# Nanobody mutations against a Chloroflexota phosphohydrolase

Target, a phosphohydrolase from Chloroflexota (possibly one domain of it): MTTVERMGMSCAPDFEGAKQYAFDRLERELDEKLTYHSIAHTRDDVLPAVERLAHHVGITGERLLLLKTAAVFHDLGFVENTEGHDHESRSARIVREVLPNFGYTTEQINTICRLIMATKVPQQPEDLLESLLVDADLDSLGRSDYFTVSGNLRRELSNFGIVHSDLEWYQWQLEFLSMHDYFSEAARELRDHGKQHNINIVSKILAQLSST

Starting nanobody: QVQLQESGGGLVQAGGSLRLSCAASGGDFKPPAMGWFRQAPGKEREFVAASYRVTGATYYADSVRGRFTISRDNAKNTVYLEMNSLKPEDTAVYYCAATNSRYGGYLYEEGYNFWGQGTQVTVSS

Here is the predicted structure of the unmutated complex.
């Protein structure tokens, strides 16, 4: 086998296989009480958001592969434990155990783990790929389905004993939305207007709640 | 590198007053919520008060409402707890907490991801 053939074979990880592995685990092993941190969050929210953001800035090839892989695995730590603290570290550990079986190199795995760890609060992304994953994880704040998605989070918290009145919930949502800033120019261009619209709606809800 | 540092604890007679402060450091950290929790000997840590940065909303546990006042100086990233009409039951270690997380909100310690080391408040009869 020539050097080129070895490099070509080693540079072609099986993303579709890795994705199917992660989705199978999310579907079979997640606690039903996790109504926000569900397979839908990864498959239907964060992964598509990463793809949109990458397209917007022209990221392709290996960088896109690593970013999509990180998105697919970023919440897999919830299959082991339903508590949110350190789920990023658990996800990274699963990545290190599993991705060699799908042809990822150690260097690629290190990058994927770095991207996943950037989603841990406080979010301090240090480069473009980290910024894109971090922004994708909160893409819904700027979307028209914000209230459905945040409602899933409210229900998840309630399933674990953290219950808010409507006034408490929307005051907290307004505070968080108002403090949040997207890190990448791509996310700001795509989502800032939608996020402001959601802020305005939450403010109106709060005004109505206070008048009653 | 975010750090929270409490100060102002001490010994006080019942009916007296204390003012706690908590300064957040570590660059541009601007937490949407900062608050106070307390832990009495042999008890679980409990919510005391919280303040939101942007809206200015304040929240209090029922046991302290009307006696304690939380305030913020956003320019200094500092939160204050003015404690009046202190009772022996207020004796506890008081912890400052802050969050950058959308999970948990202001009432639950699970929603706070930064904690100070605590300052002792002792109310004698």
């Amino acid at each position: 086998m020539t050097t080129v053939e070895r490099m070509g074979m080693s540079c072609a990880p099986d993303f579709e296989g890795a994705k199917q592995y992660a989705f199978d685990r999310l579907e079979r092993e997640l606690d039903e009480k996790l109504t926000y941190h569900s397979i839908a969050h990864t498959r239907d929210d964060v992964l598509p958001a990463v793809e949109r953001l990458a397209h917007h800035v022209g990221i392709t090839g290996e960088r896109l592969l690593l970013l999509k892989t990180a998105a697919v695995f970023h919440d897999l730590g919830f299959v082991e434990n339903t508590e949110g603290h350190d789920h990023e570290s658990r996800s990274a550990r699963i990545v290190r155990e599993v991705l060699p079986n799908f042809g990822y190199t150690t260097e690629q795995i290190n990058t994927i783990c770095r991207l996943i760890m950037a989603t841990k609060v406080p979010q301090q992304p240090e480069d473009l790929l980290e910024s894109l994953l971090v922004d994708a994880d909160l893409d819904s704040l700027g979307r028209s389905d914000y209230f459905t998605v945040s409602g899933n989070l409210r229900r998840e918290l309630s399933n674990f004993g953290i219950v808010h009145s409507d006034l408490e919930w929307y005051q907290w949502q307004l505070e968080f939305l108002s403090m949040h800033d997207y890190f990448s120019e791509a996310a700001r261009e795509l989502r800032d207007h939608g996020k402001q619209h959601n802020i305005n709606i939450v403010s109106k809800i709060l005004a109505q709640l206070s008048s009653t | 590198q975010v750090q929270l540092q409490e100060s102002g604890g001490g010994l006080v007679q019942a009916g007296g007053s204390l003012r706690l402060s908590c300064a957040a450091s570590g660059g541009d950290f601007k937490p949407p919520a900062m608050g106070w929790f307390r832990q009495a000997p042999g008890k679980e840590r409990e919510f005391v008060a919280a303040s939101y940065r942007v809206t200015g909303a304040t929240y209090y546990a029922d046991s302290v409402r009307g006696r304690f006042t939380i305030s913020r100086d956003n320019a200094k990233n500092t939160v204050y707890l003015e404690m009046n009409s202190l009772k022996p039951e207020d004796t506890a270690v008081y912890y400052c907490a802050a969050t950058n997380s959308r999970y948990g909100g202001y009432l639950y310690e699970e929603g706070y991801n930064f904690w100070g080391q605590g300052t002792q408040v002792t109310v004698s009869s």

The site on the target is mostly helical, spanning L138 to L157 and E168 to M179, with loops contributing Y36, H37, V121, P122, Q124 and I162 to H164. Residues are numbered sequentially along each chain, not by an antibody scheme. All structures and binding effects here are computed, and confirming them would take experiments.

Each mutant is made from, and compared with, the best design so far, called the template.

## R53->H/R102->W

Q: Binder R53 in CDR2 makes a backbone hydrogen bond to target E175, and R102 in CDR3 lies against target L153 and F176. What happens with R53->H/R102->W?

A: The mutant is predicted to bind better and becomes the template. H53 keeps the bond and adds target M179. W102 retains the old contacts, reaches target Y36, L138, L141, Y146, V149 and S150, hydrogen-bonds to Q173 and makes a backbone bond with W172. An indole plausibly suits this largely hydrophobic pocket, though the pair cannot show each mutation's share.

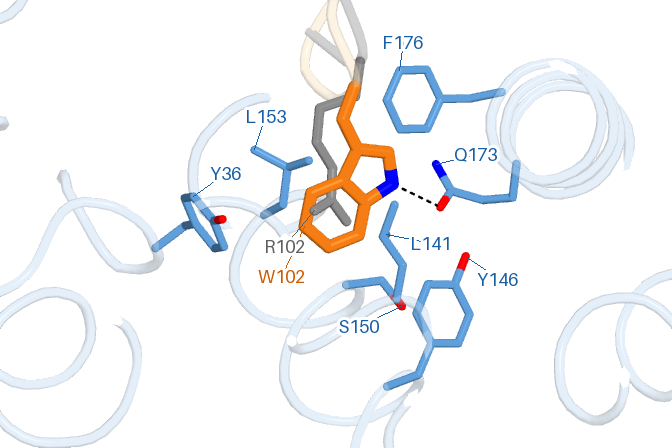
R102->W amid target Y36, L141, Y146, L153 and F176, with the old side chain gray, the new one orange and target residues blue. Each close-up shows one of several predicted models, with close polar atoms joined by dashes; the description keeps to bonds found in a majority of the models.

## F114->V

Q: Binder F114 in CDR3 rests on target V121 and P122. How does F114->V fare?

A: Predicted binding is improved, and the mutation is carried forward. V114 keeps the contact with P122, which binder N100 now also meets. The smaller side chain may let CDR3 settle against this loop.

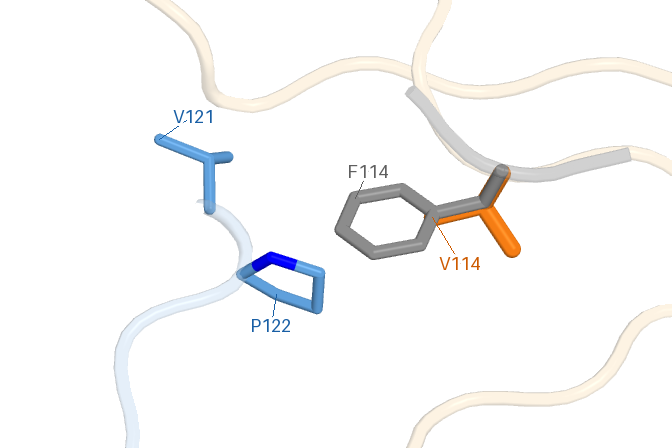
F114->V beside target V121 and P122.

## E110->F

Q: Binder E110 in CDR3 only grazes target I162. What does E110->F do?

A: Predicted binding is essentially unchanged, so the template stays. F110 does lie against I162, but this added hydrophobic contact appears to be worth little.

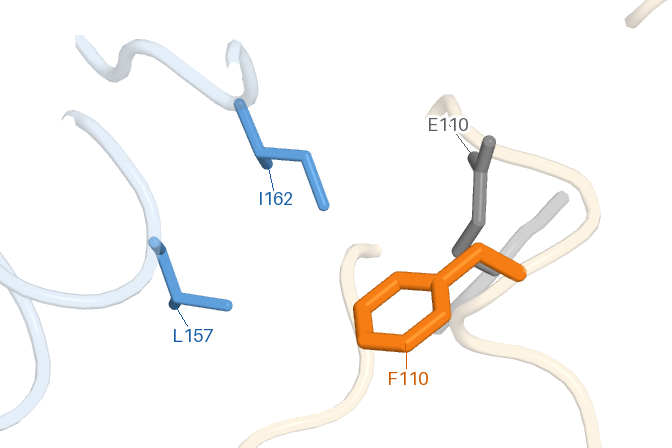
E110->F near target L157 and I162.

## T99->W

Q: Binder T99 in CDR3 touches target W172. What follows from T99->W?

A: It is predicted to be tolerated, without gain, and is not kept. W99 still touches W172. Binder Y103 gains a hydrogen bond to target E156, while binder Y108 loses one to target V163 and binder A33 leaves W172, so gains and losses may cancel.

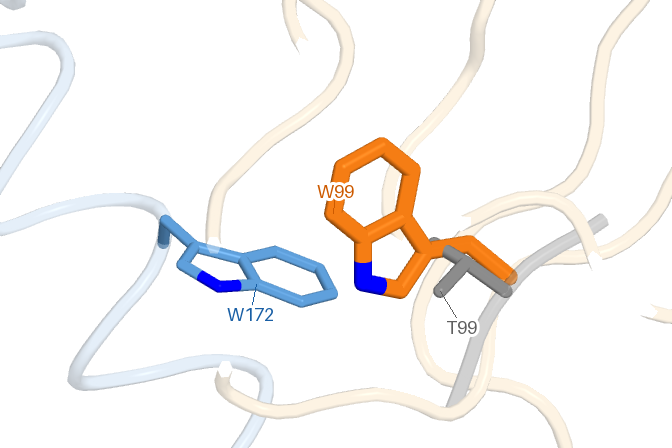
T99->W next to target W172.

## W102->L

Q: Binder W102 occupies the target pocket that includes Y36, L141, Y146 and F176. What is the effect of W102->L?

A: The modelled interface deteriorates sharply, and W102 stays. Leucine still meets target Y36, L138, L153 and F176, but loses L141, Y146, V149, S150 and the hydrogen bonds. Hydrophobicity alone seems insufficient without the indole's reach and polar NH.

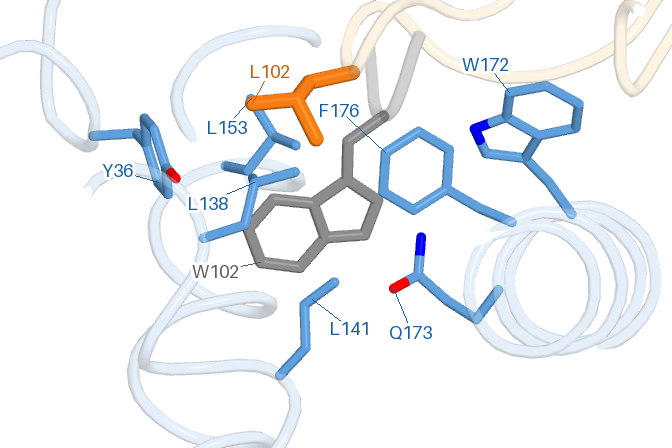
W102->L among target Y36, L138, L141, L153, Q173 and F176.

## Y103->M

Q: In the template, binder Y103 of CDR3 contacts target L157. How does Y103->M compare?

A: The mutation is computed to be favorable and joins the template. M103 touches target H37 and L153 as well as L157. A flexible, nonpolar chain probably follows this surface more closely than a rigid ring.

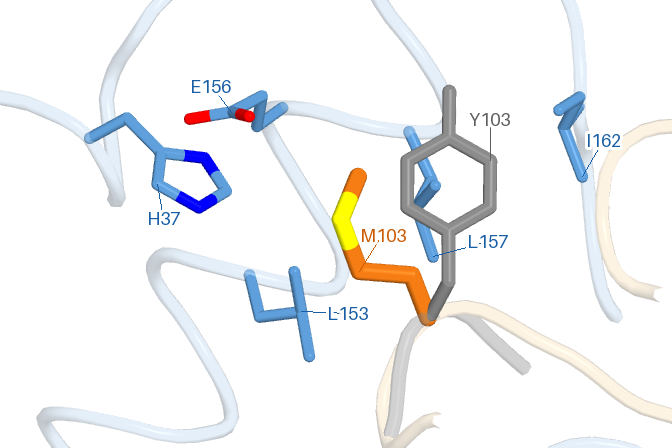
Y103->M with target H37, L153, E156, L157 and I162.

## G105->S/V114->F

Q: In binder CDR3, G105 just brushes target W172 and V114 sits on target P122. What comes of G105->S/V114->F?

A: Predicted binding is greatly reduced, and neither mutation is kept. S105 hydrogen-bonds to target H164, but F114 finds no lasting contact. The nanobody shifts, its F29 leaving target P122 and its P32 leaving target W172 and E175. Either mutation could be responsible.

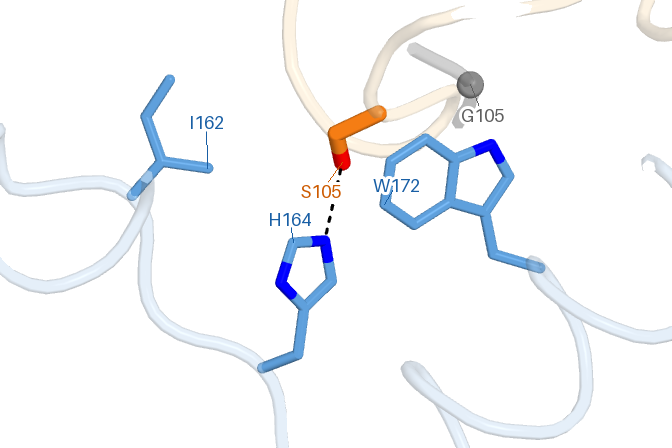
G105->S near target I162, H164 and W172.

## V114->F

Q: With binder V114 on target P122, what does V114->F do alone?

A: It is predicted to be severely damaging, so V114 remains. F114 again has no stable partner, and binder P32, T99 and W102 lose target E175, W172 and Y36, respectively. The ring may be too bulky here, and it could explain the previous result without S105.

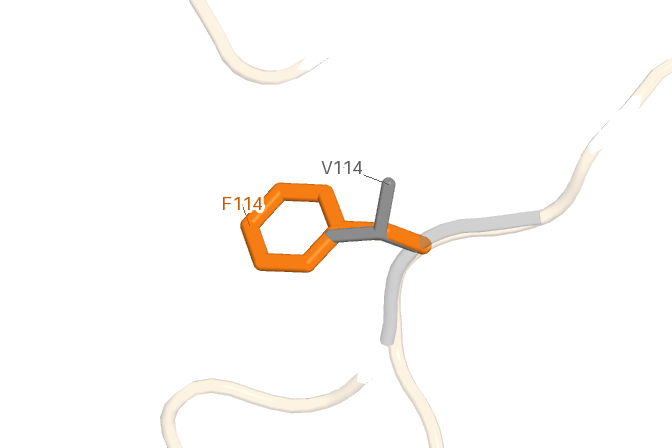
V114->F, with the old binder overlaid on the new pose and no target residue near enough to draw.

## H53->R/W102->R

Q: Binder H53 contacts target E175 and M179, while W102 fills the pocket by target F176. What results from restoring the starting residues with H53->R/W102->R?

A: This mutant is predicted to bind far worse and is dropped. R53 makes the same contacts as histidine. R102 hydrogen-bonds to target Y36 and keeps L153, F176 and the backbone bond with W172, but vacates much of the pocket, a likely part of the cost. Binder V114 also leaves target P122.

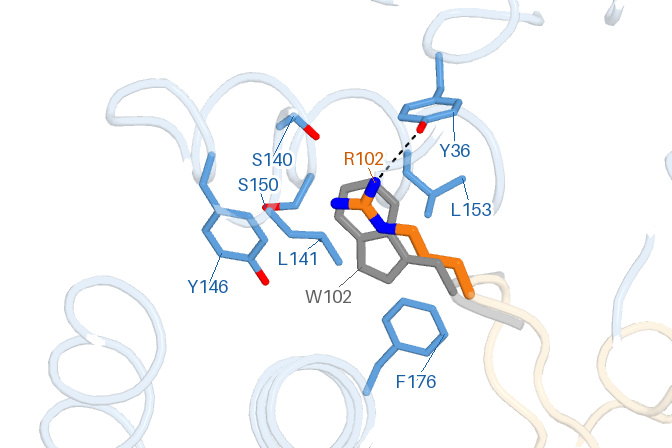
W102->R in the double mutant, with target Y36, L141, Y146, L153 and F176.

## F29->N

Q: Binder F29 in CDR1 leans on target P122. How does F29->N turn out?

A: It is computed to be strongly unfavorable, and F29 is retained. N29 has no persistent target contact, and binder P32 loses target E175. A nonpolar side chain here may help hold CDR1 in shape.

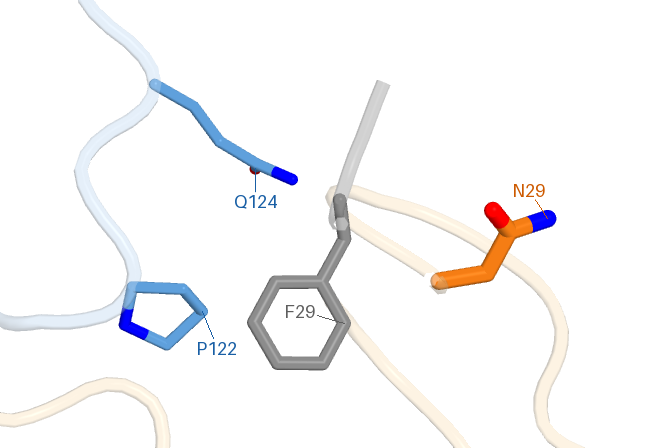
F29->N beside target P122 and Q124.

## F29->L/Y52->G

Q: Binder F29 touches target P122, and Y52 in CDR2 lies across target Q171, W172 and E175. What does F29->L/Y52->G change?

A: Predicted binding stays about the same, as does the template. L29 makes no lasting contact and G52 hardly reaches E175. Binder T55 gains packing against target L174 and E175, and binder Y59 against target E168, but other contacts vanish. The contacts do not readily explain this tolerance.

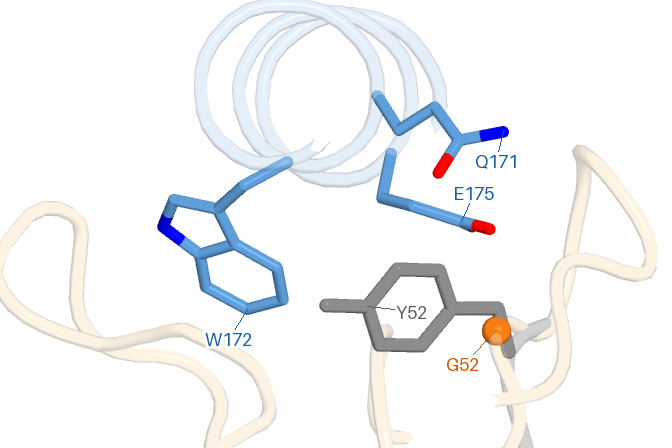
Y52->G facing target Q171, W172 and E175.

## H53->L

Q: Binder H53 has a backbone hydrogen bond to target E175 and touches M179. What happens with H53->L?

A: The modelled interface deteriorates markedly, so H53 stays. L53 preserves the bond but loses M179, and binder F29 comes off target P122. Histidine's flat ring may fit here better than a branched chain.

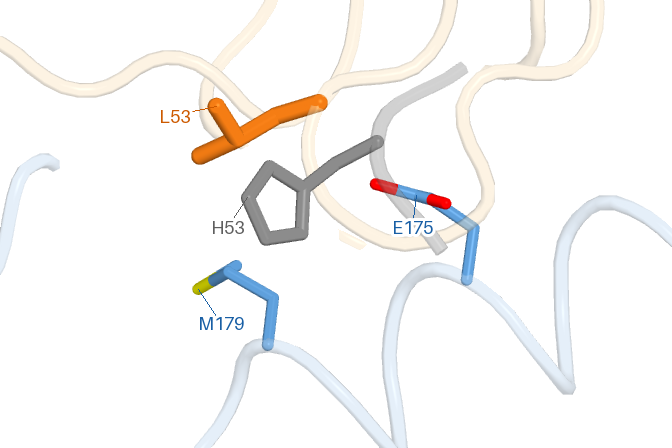
H53->L next to target E175 and M179.

## Y108->D

Q: Binder Y108 in CDR3 touches target I162 and hydrogen-bonds to the backbone of V163. How does Y108->D fare?

A: The mutation is predicted to be tolerated, but brings no advantage and is not adopted. D108 keeps I162 and loses the hydrogen bond, suggesting that this bond is dispensable or offset by new CDR2 contacts.

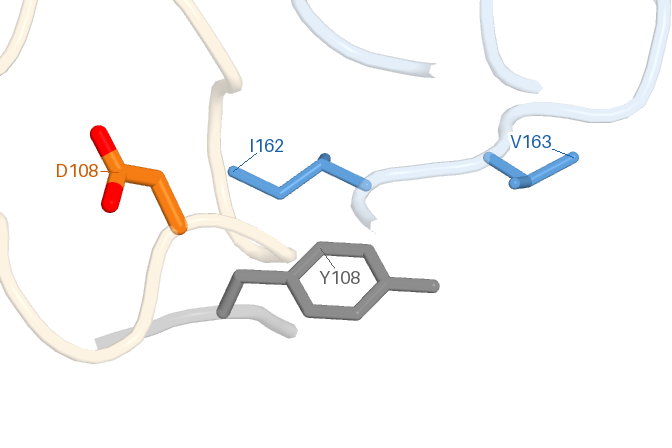
Y108->D with target I162 and V163.

## Y52->R

Q: Binder Y52 covers target Q171, W172 and E175. What is the effect of Y52->R?

A: Predicted binding is much reduced, and Y52 remains. The mutant cannot be placed reliably on the target, so its contacts are unknown. Since glycine is tolerated alongside F29->L, arginine's length and charge may matter more than the missing ring.

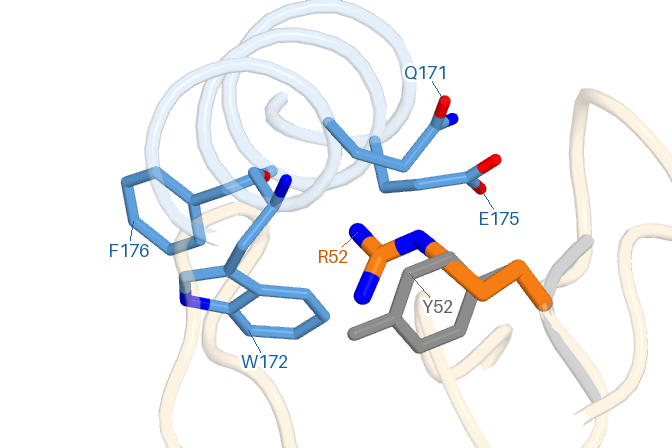
Y52->R overlaid on the template's pose, near target Q171, W172, E175 and F176.

## W102->R

Q: Binder W102 spans the target pocket and hydrogen-bonds to Q173. What does W102->R do alone?

A: The mutant is predicted to bind worse, and the template stands. R102 again bonds to target Y36 and W172 and touches L153 and F176, probably leaving the pocket underfilled. The loss is smaller than with H53->R/W102->R, suggesting that H53 also contributes.

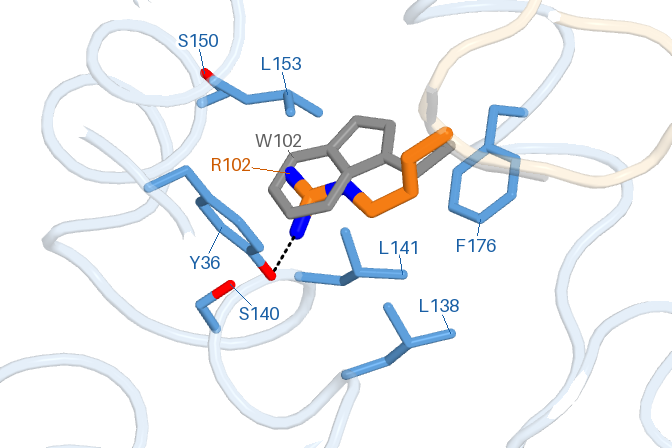
W102->R among target Y36, L138, L141, L153 and F176.

## The final design and what the target wants

The best design carries R53->H/R102->W/Y103->M/F114->V. It is predicted to bind far better than the start, with a confidently modelled interface.

Final nanobody: QVQLQESGGGLVQAGGSLRLSCAASGGDFKPPAMGWFRQAPGKEREFVAASYHVTGATYYADSVRGRFTISRDNAKNTVYLEMNSLKPEDTAVYYCAATNSWMGGYLYEEGYNVWGQGTQVTVSS

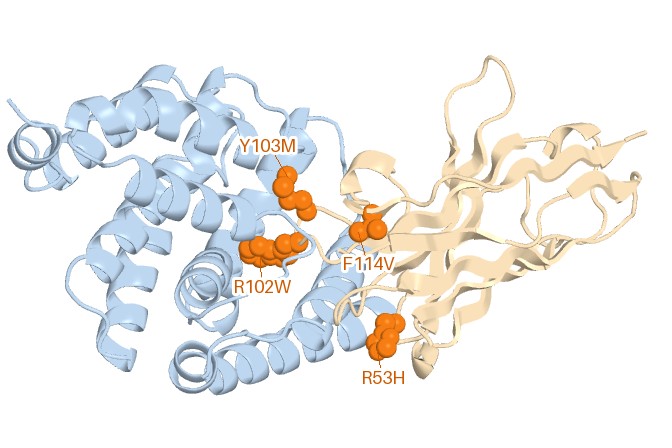
The whole final complex, with the target pale blue, the binder pale orange and the mutated side chains as orange spheres.

The predictions favor tryptophan at binder position 102, filling the hydrophobic pocket and bonding to target Q173, with a flexible methionine at 103 against target H37, L153 and L157. Along the target helix bearing E175 and M179, they favor histidine at binder position 53, while binder V54 and T55 also hydrogen-bond to E175. Around target P122, they favor a compact valine at binder position 114 and a nonpolar residue at 29.

In the binder, the predictions argue against leucine or arginine at 102, phenylalanine at 114, asparagine at 29, leucine at 53 and arginine at 52. Aromatic bulk at 99 or 110 and aspartate at 108 make little difference to predicted binding.